# Side-chain replacements in a minibinder against an HTH araC/xylS-type domain-containing protein

The target was an HTH araC/xylS-type domain-containing protein from Bacteroidota.

Target sequence: MHYSIKVNTQQLEGALSPINKPYYFAILIDGEATFSLDFNRYSCSGQYILFLSPYQLLTWEKVEIKSMKTIQFHGDFYCIEYHKEEVACNGVLFNALFDAPYVPIQSSLFLELTQLFDKIEQLEHQQSAYDIPILKTYLQLVLALSSKEKQLINKKQKTSGLFLEDIVSFQEMLEEHFMESRAVAFYAEQYHLSVDVFSKKVRKHYGKTPSKLIQERLILEAKKQLHLTYKSVKEIAKILGFEDEFYFSRYFKKEVGVSPKIFREQVGISVVAKKSME

Starting binder sequence: DSDEEFKRMVDVASDLIKSGYLEAAEYLLQEFKKEMKLNEKQEAIIQFLQKIVKIAMKNGGNFIELFKI

Computed backbone of the complex, before any changes:
Amino acid sequence: MHYSIKVNTQQLEGALSPINKPYYFAILIDGEATFSLDFNRYSCSGQYILFLSPYQLLTWEKVEIKSMKTIQFHGDFYCIEYHKEEVACNGVLFNALFDAPYVPIQSSLFLELTQLFDKIEQLEHQQSAYDIPILKTYLQLVLALSSKEKQLINKKQKTSGLFLEDIVSFQEMLEEHFMESRAVAFYAEQYHLSVDVFSKKVRKHYGKTPSKLIQERLILEAKKQLHLTYKSVKEIAKILGFEDEFYFSRYFKKEVGVSPKIFREQVGISVVAKKSME
Amino acid sequence: DSDEEFKRMVDVASDLIKSGYLEAAEYLLQEFKKEMKLNEKQEAIIQFLQKIVKIAMKNGGNFIELFKI
């Protein structure tokens, strides 16, 4: 298992390869792109940074990129859950089901992030264990700066009053009930709406159907249990309300690309899980 | 060798402090102390840098008050 961090710089001619790997990615982009992340389509222009957690599926459709730098790191190198107080990036940058997976950034921050990516790249080519704290520090700074920028953007949108629609509470409703019911009808009933009207409102506000959001929240919880606990695949299936382990494994593999067992083997078990066993 | 690597850590910490990235500087100093065996001189340097970070955090990240006069 490789616990390292690395940076790739790409000048773009030609098609970009898909990503579906057991690593976290931070992709710093200048240019225009249309891409899909877990089958959700996005279009971006200007300067931005895109985030992937392990085994998310990124595919590129239309690309006119001036520059692209990619940080790839394994959870054994840097555990975002263990460092949640320092960077606050989980649920903001990574695994932000109700927001875009990218952060638009201004020129000054883009330059700062580019310099941090370059510093990581220079050090990761050296074979010194004594530079690991420096590499972790630069990575942590990339994540913290990006999280701060995204939270500022989210505050501006919340202040604009668009956040006051009644369907906005669906995020909280899903969090409360996703282990109890996967049925769109259950959620629509909470709003006294037909499934059709409810689904249109959710899709209009979040860009995703309720069925997709429910599925993504279940998969995210499965990934969390696999990474943050020692629970067996059978135990996880039961906790999530699946009738049997085989159905759960097929459901997970269809959405993630690998079985729960392979996911855990490749992504590893977090230091958070190791500490709870003590 | 380890002396050169310690100096590189000090240079990075100093740059972070000058840039106002005080939480990152604090993290670096703590992680380096955890990962490395330090002699008494190196330990004193880290404690000094940690004190500078604390003072800077208390003053909102501004060192100008320390260099006035």

All structures and binding effects below, however plausible, were computed rather than measured.

## 1. Y27Q

Y27Q replaced a tyrosine in the binder's second helix that lay against target His83, Lys136, Thr137 and Gln140. With Y27Q, the binder was predicted to bind far less readily than the starting design. Gln27 kept only a hydrogen bond to target Gln140, and the binder shifted, bringing its Glu5 near the like-charged target Asp131. One polar contact apparently could not substitute for a broad ring.

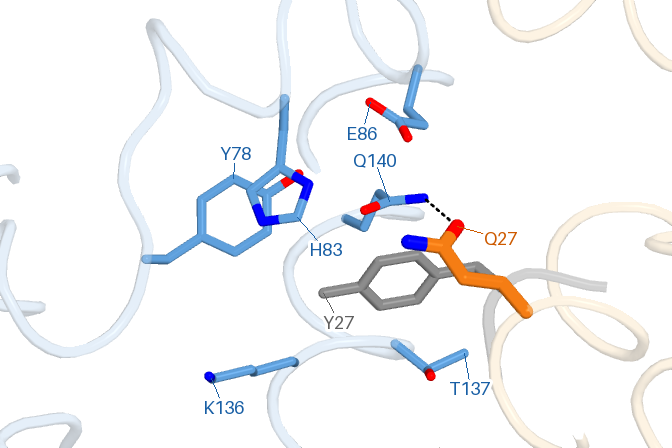
Y27Q beside target His83, Lys136, Thr137 and Gln140, with the old side chain gray, the new one orange and target residues blue. The close-ups each come from a single predicted structure, whose polar contacts are dashed; some don't hold up in repeat predictions, and the text doesn't count them.

## 2. L28N, F32M and E35D

All three replacements fell in the binder's second helix, where Leu28, Phe32 and Glu35 touched target Pro133, and Leu28 also reached Ile134 and Thr137. The modelled interaction lost much of its strength against the running best, still the starting design. No reliable placement emerged. Polar asparagine may have suited this largely nonpolar patch poorly, but its effect was not isolated.

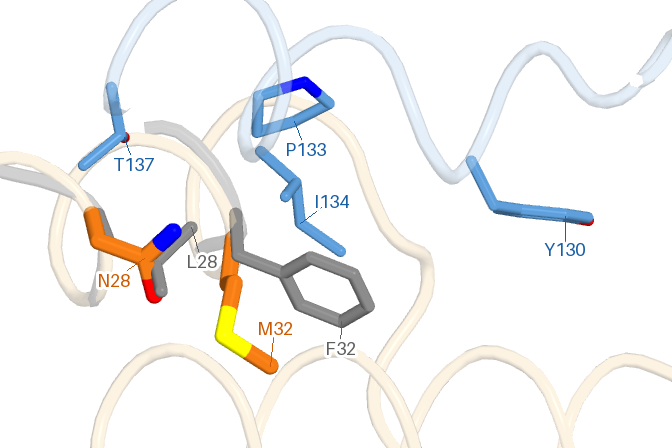
L28N and F32M laid onto the earlier pose, near target Tyr130, Pro133, Ile134 and Thr137.

## 3. E5F, R8W and Y21I

In the binder's first helix, Glu5 hydrogen-bonded to target Ser128 and touched Tyr130, while Arg8 formed a salt bridge with Asp131. The binder's loop residue Tyr21 hydrogen-bonded to target Glu112 and met Leu141 and Leu145. In prediction, the E5F/R8W/Y21I form performed far worse than the running best. Its position on the target was uncertain, perhaps because three polar links had been removed together.

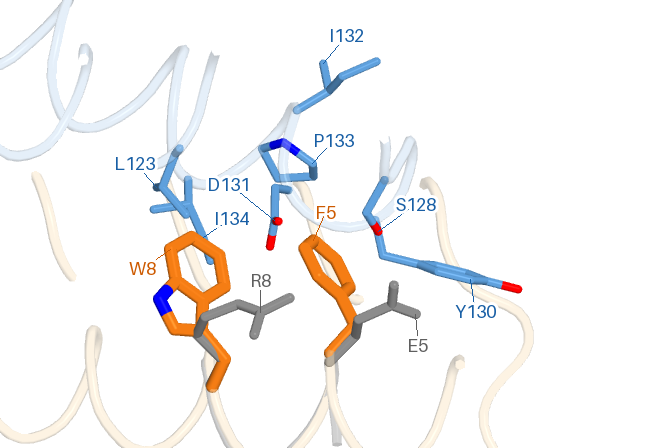
R8W and E5F laid onto the earlier pose, near target Ser128, Tyr130 and Asp131.

## 4. M36F

Met36, in the loop after the binder's second helix, touched only Tyr130 of the target. Should the binder carry M36F, its affinity was predicted to rise, and this variant became the running best. Phe36 reached target Ala129 and Pro133 as well as Tyr130, although binder Glu35 left Pro133. The flat, rigid ring probably covered this patch more fully than flexible methionine.

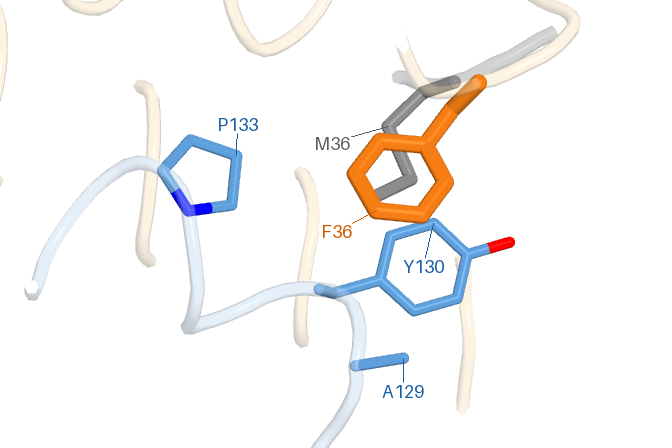
M36F beside target Ala129, Tyr130 and Pro133.

## 5. L28M

L28M changed the binder leucine seated against target Pro133, Ile134 and Thr137. There was reason to expect that it made binding weaker. Met28 kept the same partners, while binder Ser2 lost touch with target Tyr130. The contacts explained little, though branched leucine may have fitted more snugly.

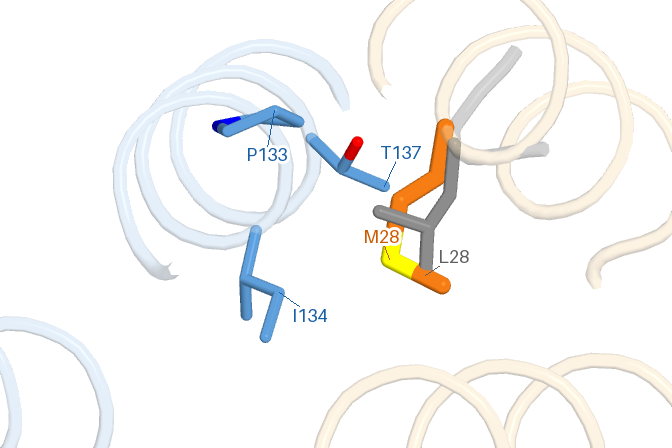
L28M beside target Pro133, Ile134 and Thr137.

## 6. Y21R

In the running best, binder Tyr21 hydrogen-bonded to target Glu112 and rested against Leu141. If tested, Y21R was expected to come out far behind. The variant could not be placed with confidence. Arginine could in principle pair with glutamate, but its long, charged side chain may have been a poor substitute for a ring beside leucine.

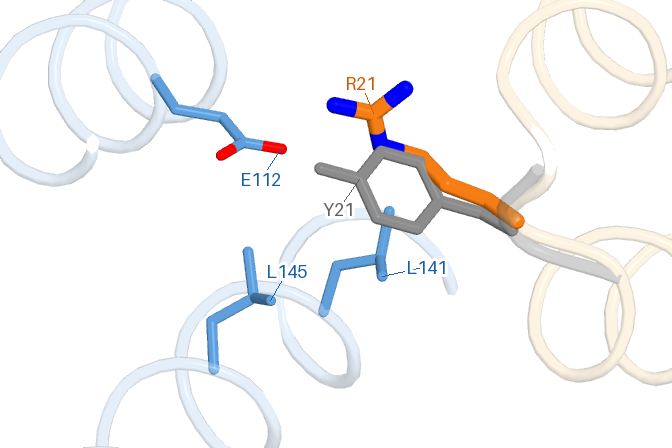
Y21R laid onto the earlier pose, near target Glu112, Leu141 and Leu145.

## 7. Y27W, L28A and F36L

Binder Tyr27 retained its four target neighbours and now also hydrogen-bonded to His83. Together, binder Leu28 and Phe36 covered target Ala129, Tyr130, Pro133, Ile134 and Thr137. Carrying Y27W, L28A and F36L, the binder was predicted to bind far less readily. No dependable complex resulted. Enlarging one side chain while shrinking two plausibly spoiled the fit, though no single replacement could be blamed.

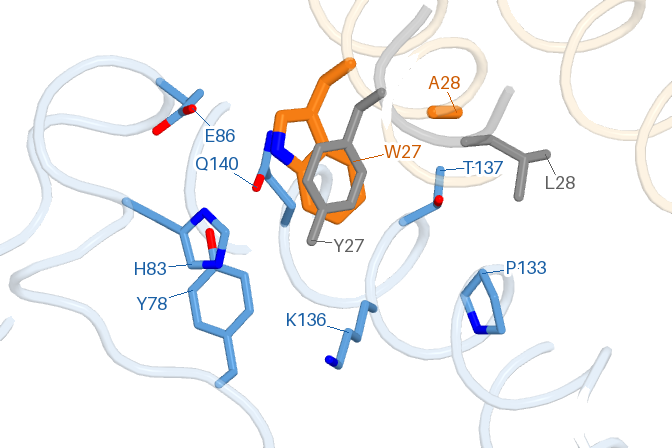
Y27W and L28A near target His83, Pro133, Lys136, Thr137 and Gln140.

## 8. Y27I, L28V and F36M

These replacements altered the same binder residues, which spanned the target from His83 to the Tyr130 and Pro133 patch. The computed interaction lost a great deal of strength against the running best. The binding arrangement was again unresolved. All three new side chains were hydrophobic, which suggested that size and shape mattered as well.

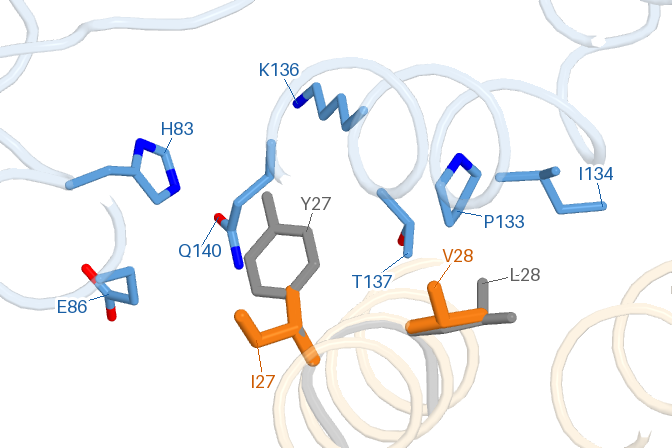
Y27I and L28V laid onto the earlier pose, near target His83, Pro133, Ile134, Thr137 and Gln140.

## 9. Y27S

Y27S kept a hydroxyl but removed the binder ring that met target His83, Lys136, Thr137 and Gln140. Against the target, this form was predicted to perform far worse than the running best. Ser27 only grazed target Gln140. As with glutamine, the missing ring was the likely cause.

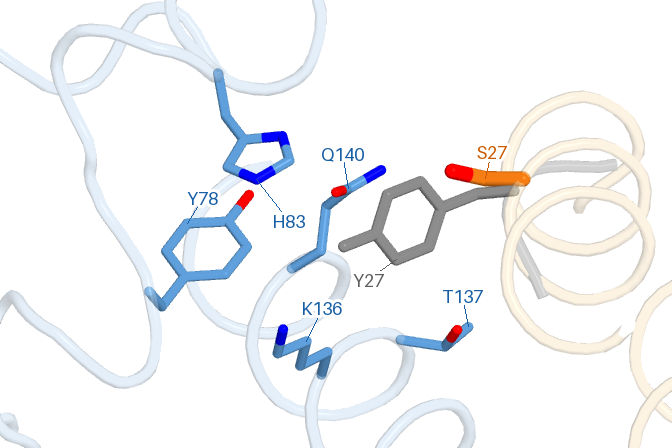
Y27S beside target His83, Lys136, Thr137 and Gln140.

## 10. Y27F

Y27F made the converse change, keeping the ring of binder Tyr27 and removing the hydroxyl that could bond to target His83. Affinity was expected to rise with this replacement, which joined M36F in the running best. Phe27 kept all four neighbours without the hydrogen bond, and a backbone hydrogen bond from binder Asp1 to target Tyr130 replaced the Ser2 contact. The ring seemed to be what mattered, and the hydroxyl may not have repaid the cost of shedding its water.

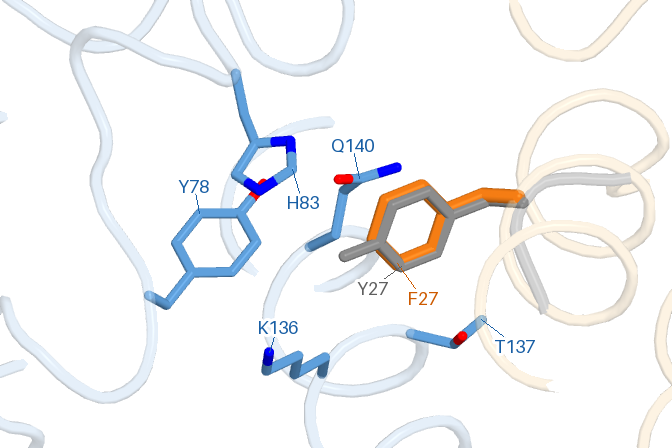
Y27F beside target His83, Lys136, Thr137 and Gln140.

## 11. R8I, A24H and F67Y

Binder Arg8 paired with target Asp131, Ala24 in the second helix only brushed target Thr137, and Phe67 in the fourth helix had no consistent partner. There was reason to expect that R8I, A24H and F67Y together made binding far weaker. No trustworthy placement was found. Loss of the salt bridge was a plausible but unisolated cause.

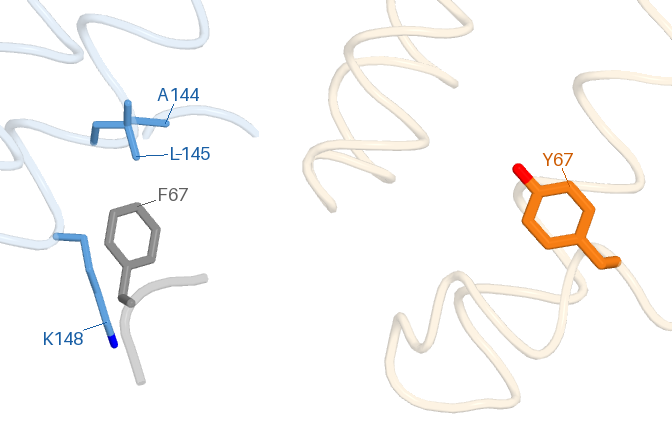
F67Y laid onto the earlier pose, near target Ala144, Leu145 and Lys148.

## 12. Y21H

Y21H put a smaller ring where binder Tyr21 leaned on target Glu112 and Leu141 and hydrogen-bonded to the former. If tested, it was predicted to come out about level with the running best, and it was not retained. His21 preserved the hydrogen bond and the Leu141 contact, while binder Phe36 lost target Ala129. Unlike arginine, histidine offered a donor on an aromatic ring, which may explain its tolerance.

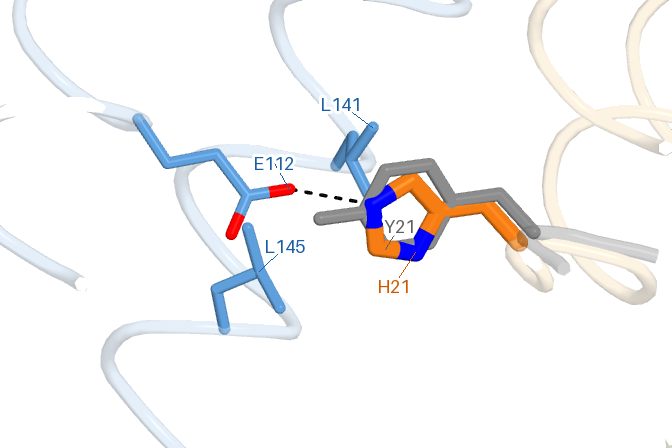
Y21H beside target Glu112, Leu141 and Leu145.

## 13. E5R, L16P and L28Y

Binder Glu5 touched target Tyr130, Leu16 in the first helix skimmed Thr137 and Leu141, and Leu28 met Pro133, Ile134 and Thr137. With E5R, L16P and L28Y, the binder was predicted to bind far less readily. Its placement remained undetermined. Proline may have disrupted the helix, or tyrosine crowded the leucine site.

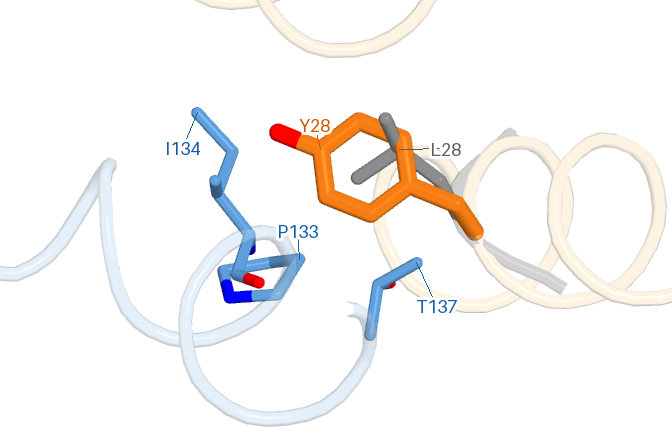
L28Y laid onto the earlier pose, near target Pro133, Ile134 and Thr137.

## 14. E5L

E5L removed the charge from the binder glutamate lying against target Tyr130. The modelled interaction lost much of its strength against the running best. Leu5 still touched Tyr130 and binder Glu35 regained target Pro133, but binder Asp1, Phe32 and Phe36 lost their links to Tyr130, Pro133 and Ala129, respectively. Leucine's branched bulk may have unsettled this region, although the contacts hardly explained so large a decline.

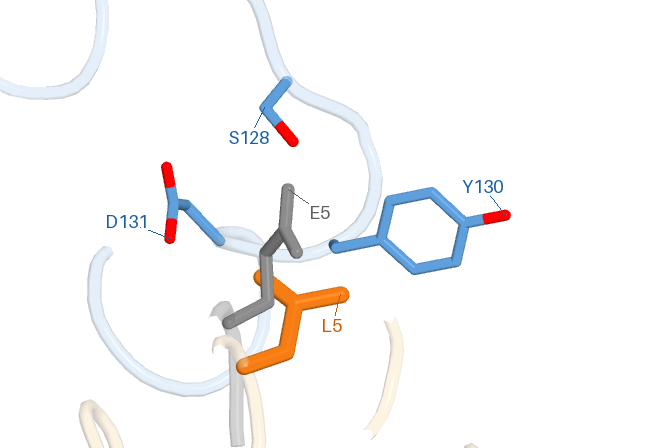
E5L beside target Ser128, Tyr130 and Asp131.

## 15. F36Y

F36Y added a hydroxyl to the binder ring covering target Ala129, Tyr130 and Pro133. This form was predicted to perform worse than the running best. Tyr36 kept the latter two contacts and hydrogen-bonded to the Ala129 backbone instead of resting against that residue, while binder Asp1 lost its bond to Tyr130. As at position 27, the plain ring appeared to suit the surface better.

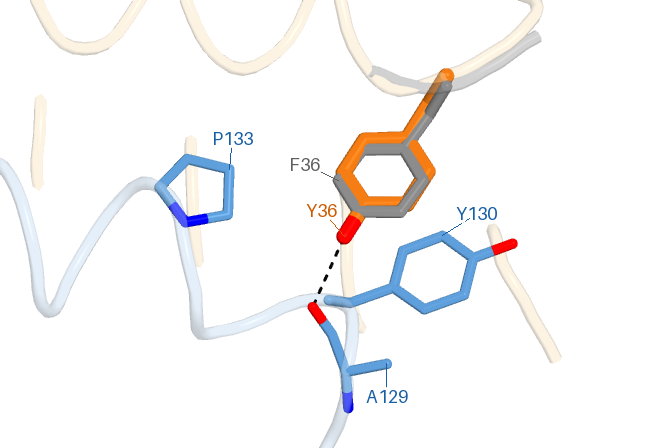
F36Y beside target Ala129, Tyr130 and Pro133.

## 16. F67W

F67W enlarged a residue in the binder's fourth helix that made no lasting target contact. Affinity was expected to hold roughly steady, and the replacement was not kept. Trp67 likewise found no regular partner, probably explaining the neutral result. At target Tyr130, a contact from binder Ser2 replaced the Asp1 bond.

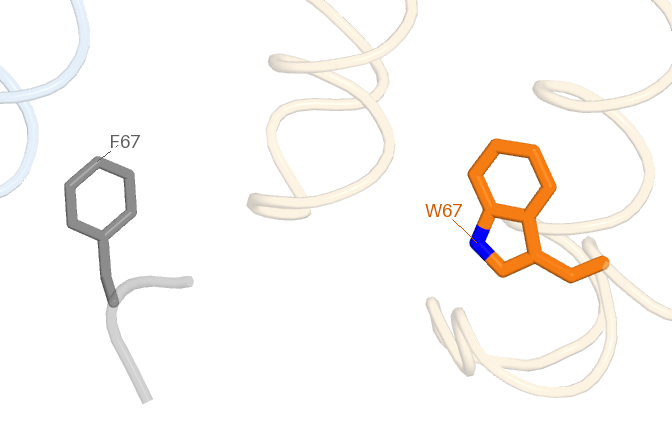
F67W with the old binder laid onto the new pose and no target residue close enough to be drawn.

## 17. E5G, A24H and F32Y

Binder Glu5 touched target Tyr130, Ala24 scarcely reached Thr137, and Phe32 met Tyr130 and Pro133. There was reason to expect that E5G, A24H and F32Y together made binding stronger, and all three entered the running best. His24 hydrogen-bonded to target Gln140 and lay against it and Leu141, whereas Gly5 only grazed Tyr130 and Tyr32 kept Pro133 alone. Binder Ser2 and Glu35 regained their contacts, and the Asp1 bond was lost.

Histidine plausibly filled space that alanine had left empty. It could not be credited alone, however, and had also appeared in the far weaker prediction for variant 11.

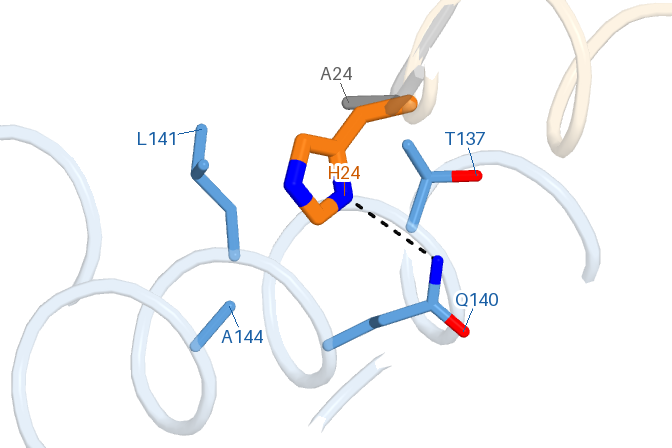
A24H beside target Thr137, Gln140, Leu141 and Ala144.

## The best design and the target's preferences

The best design carried E5G, A24H, Y27F, F32Y and M36F. It had a confidently modelled interface and was predicted to bind far better than the starting design.

Final binder sequence: DSDEGFKRMVDVASDLIKSGYLEHAEFLLQEYKKEFKLNEKQEAIIQFLQKIVKIAMKNGGNFIELFKI

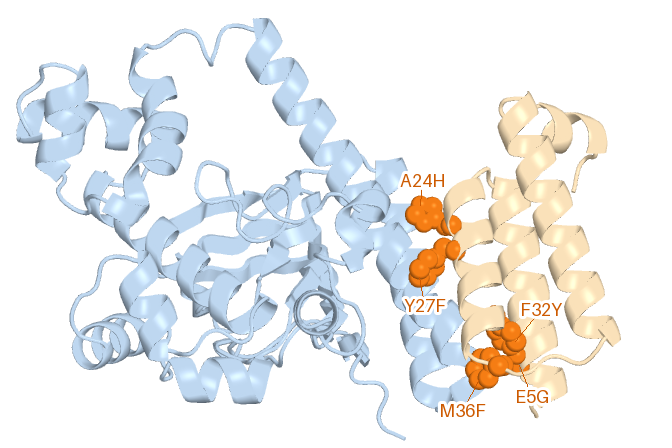
The final complex, with the target pale blue, the binder pale orange and side chains that differ from the start as orange spheres.

The predictions favored a binder with well-fitted nonpolar side chains along the target's Ala129 to Leu145 stretch. Phenylalanine was preferred at binder position 27, against target His83, Lys136, Thr137 and Gln140, and at position 36, against Tyr130 and Pro133. Leucine suited position 28, over target Pro133, Ile134 and Thr137, while binder Met9 and Val12 also covered Ile134. Position 21 appeared to need a ring able to hydrogen-bond to target Glu112, either tyrosine or histidine.

Less firmly, the predictions supported histidine at binder position 24, glycine at 5 and tyrosine at 32, which improved the design only as a set. Salt bridges from binder Arg8 to target Asp131 and from binder Glu31 to target Lys136 completed the interface, though neither was tested alone.

The predictions argued against polar, ringless residues at binder position 27, hydroxyls on the rings at 27 and 36, methionine at 28, arginine at 21 and leucine at 5. At positions 27 and 36, they favored a plain ring even over one that offered a hydrogen bond.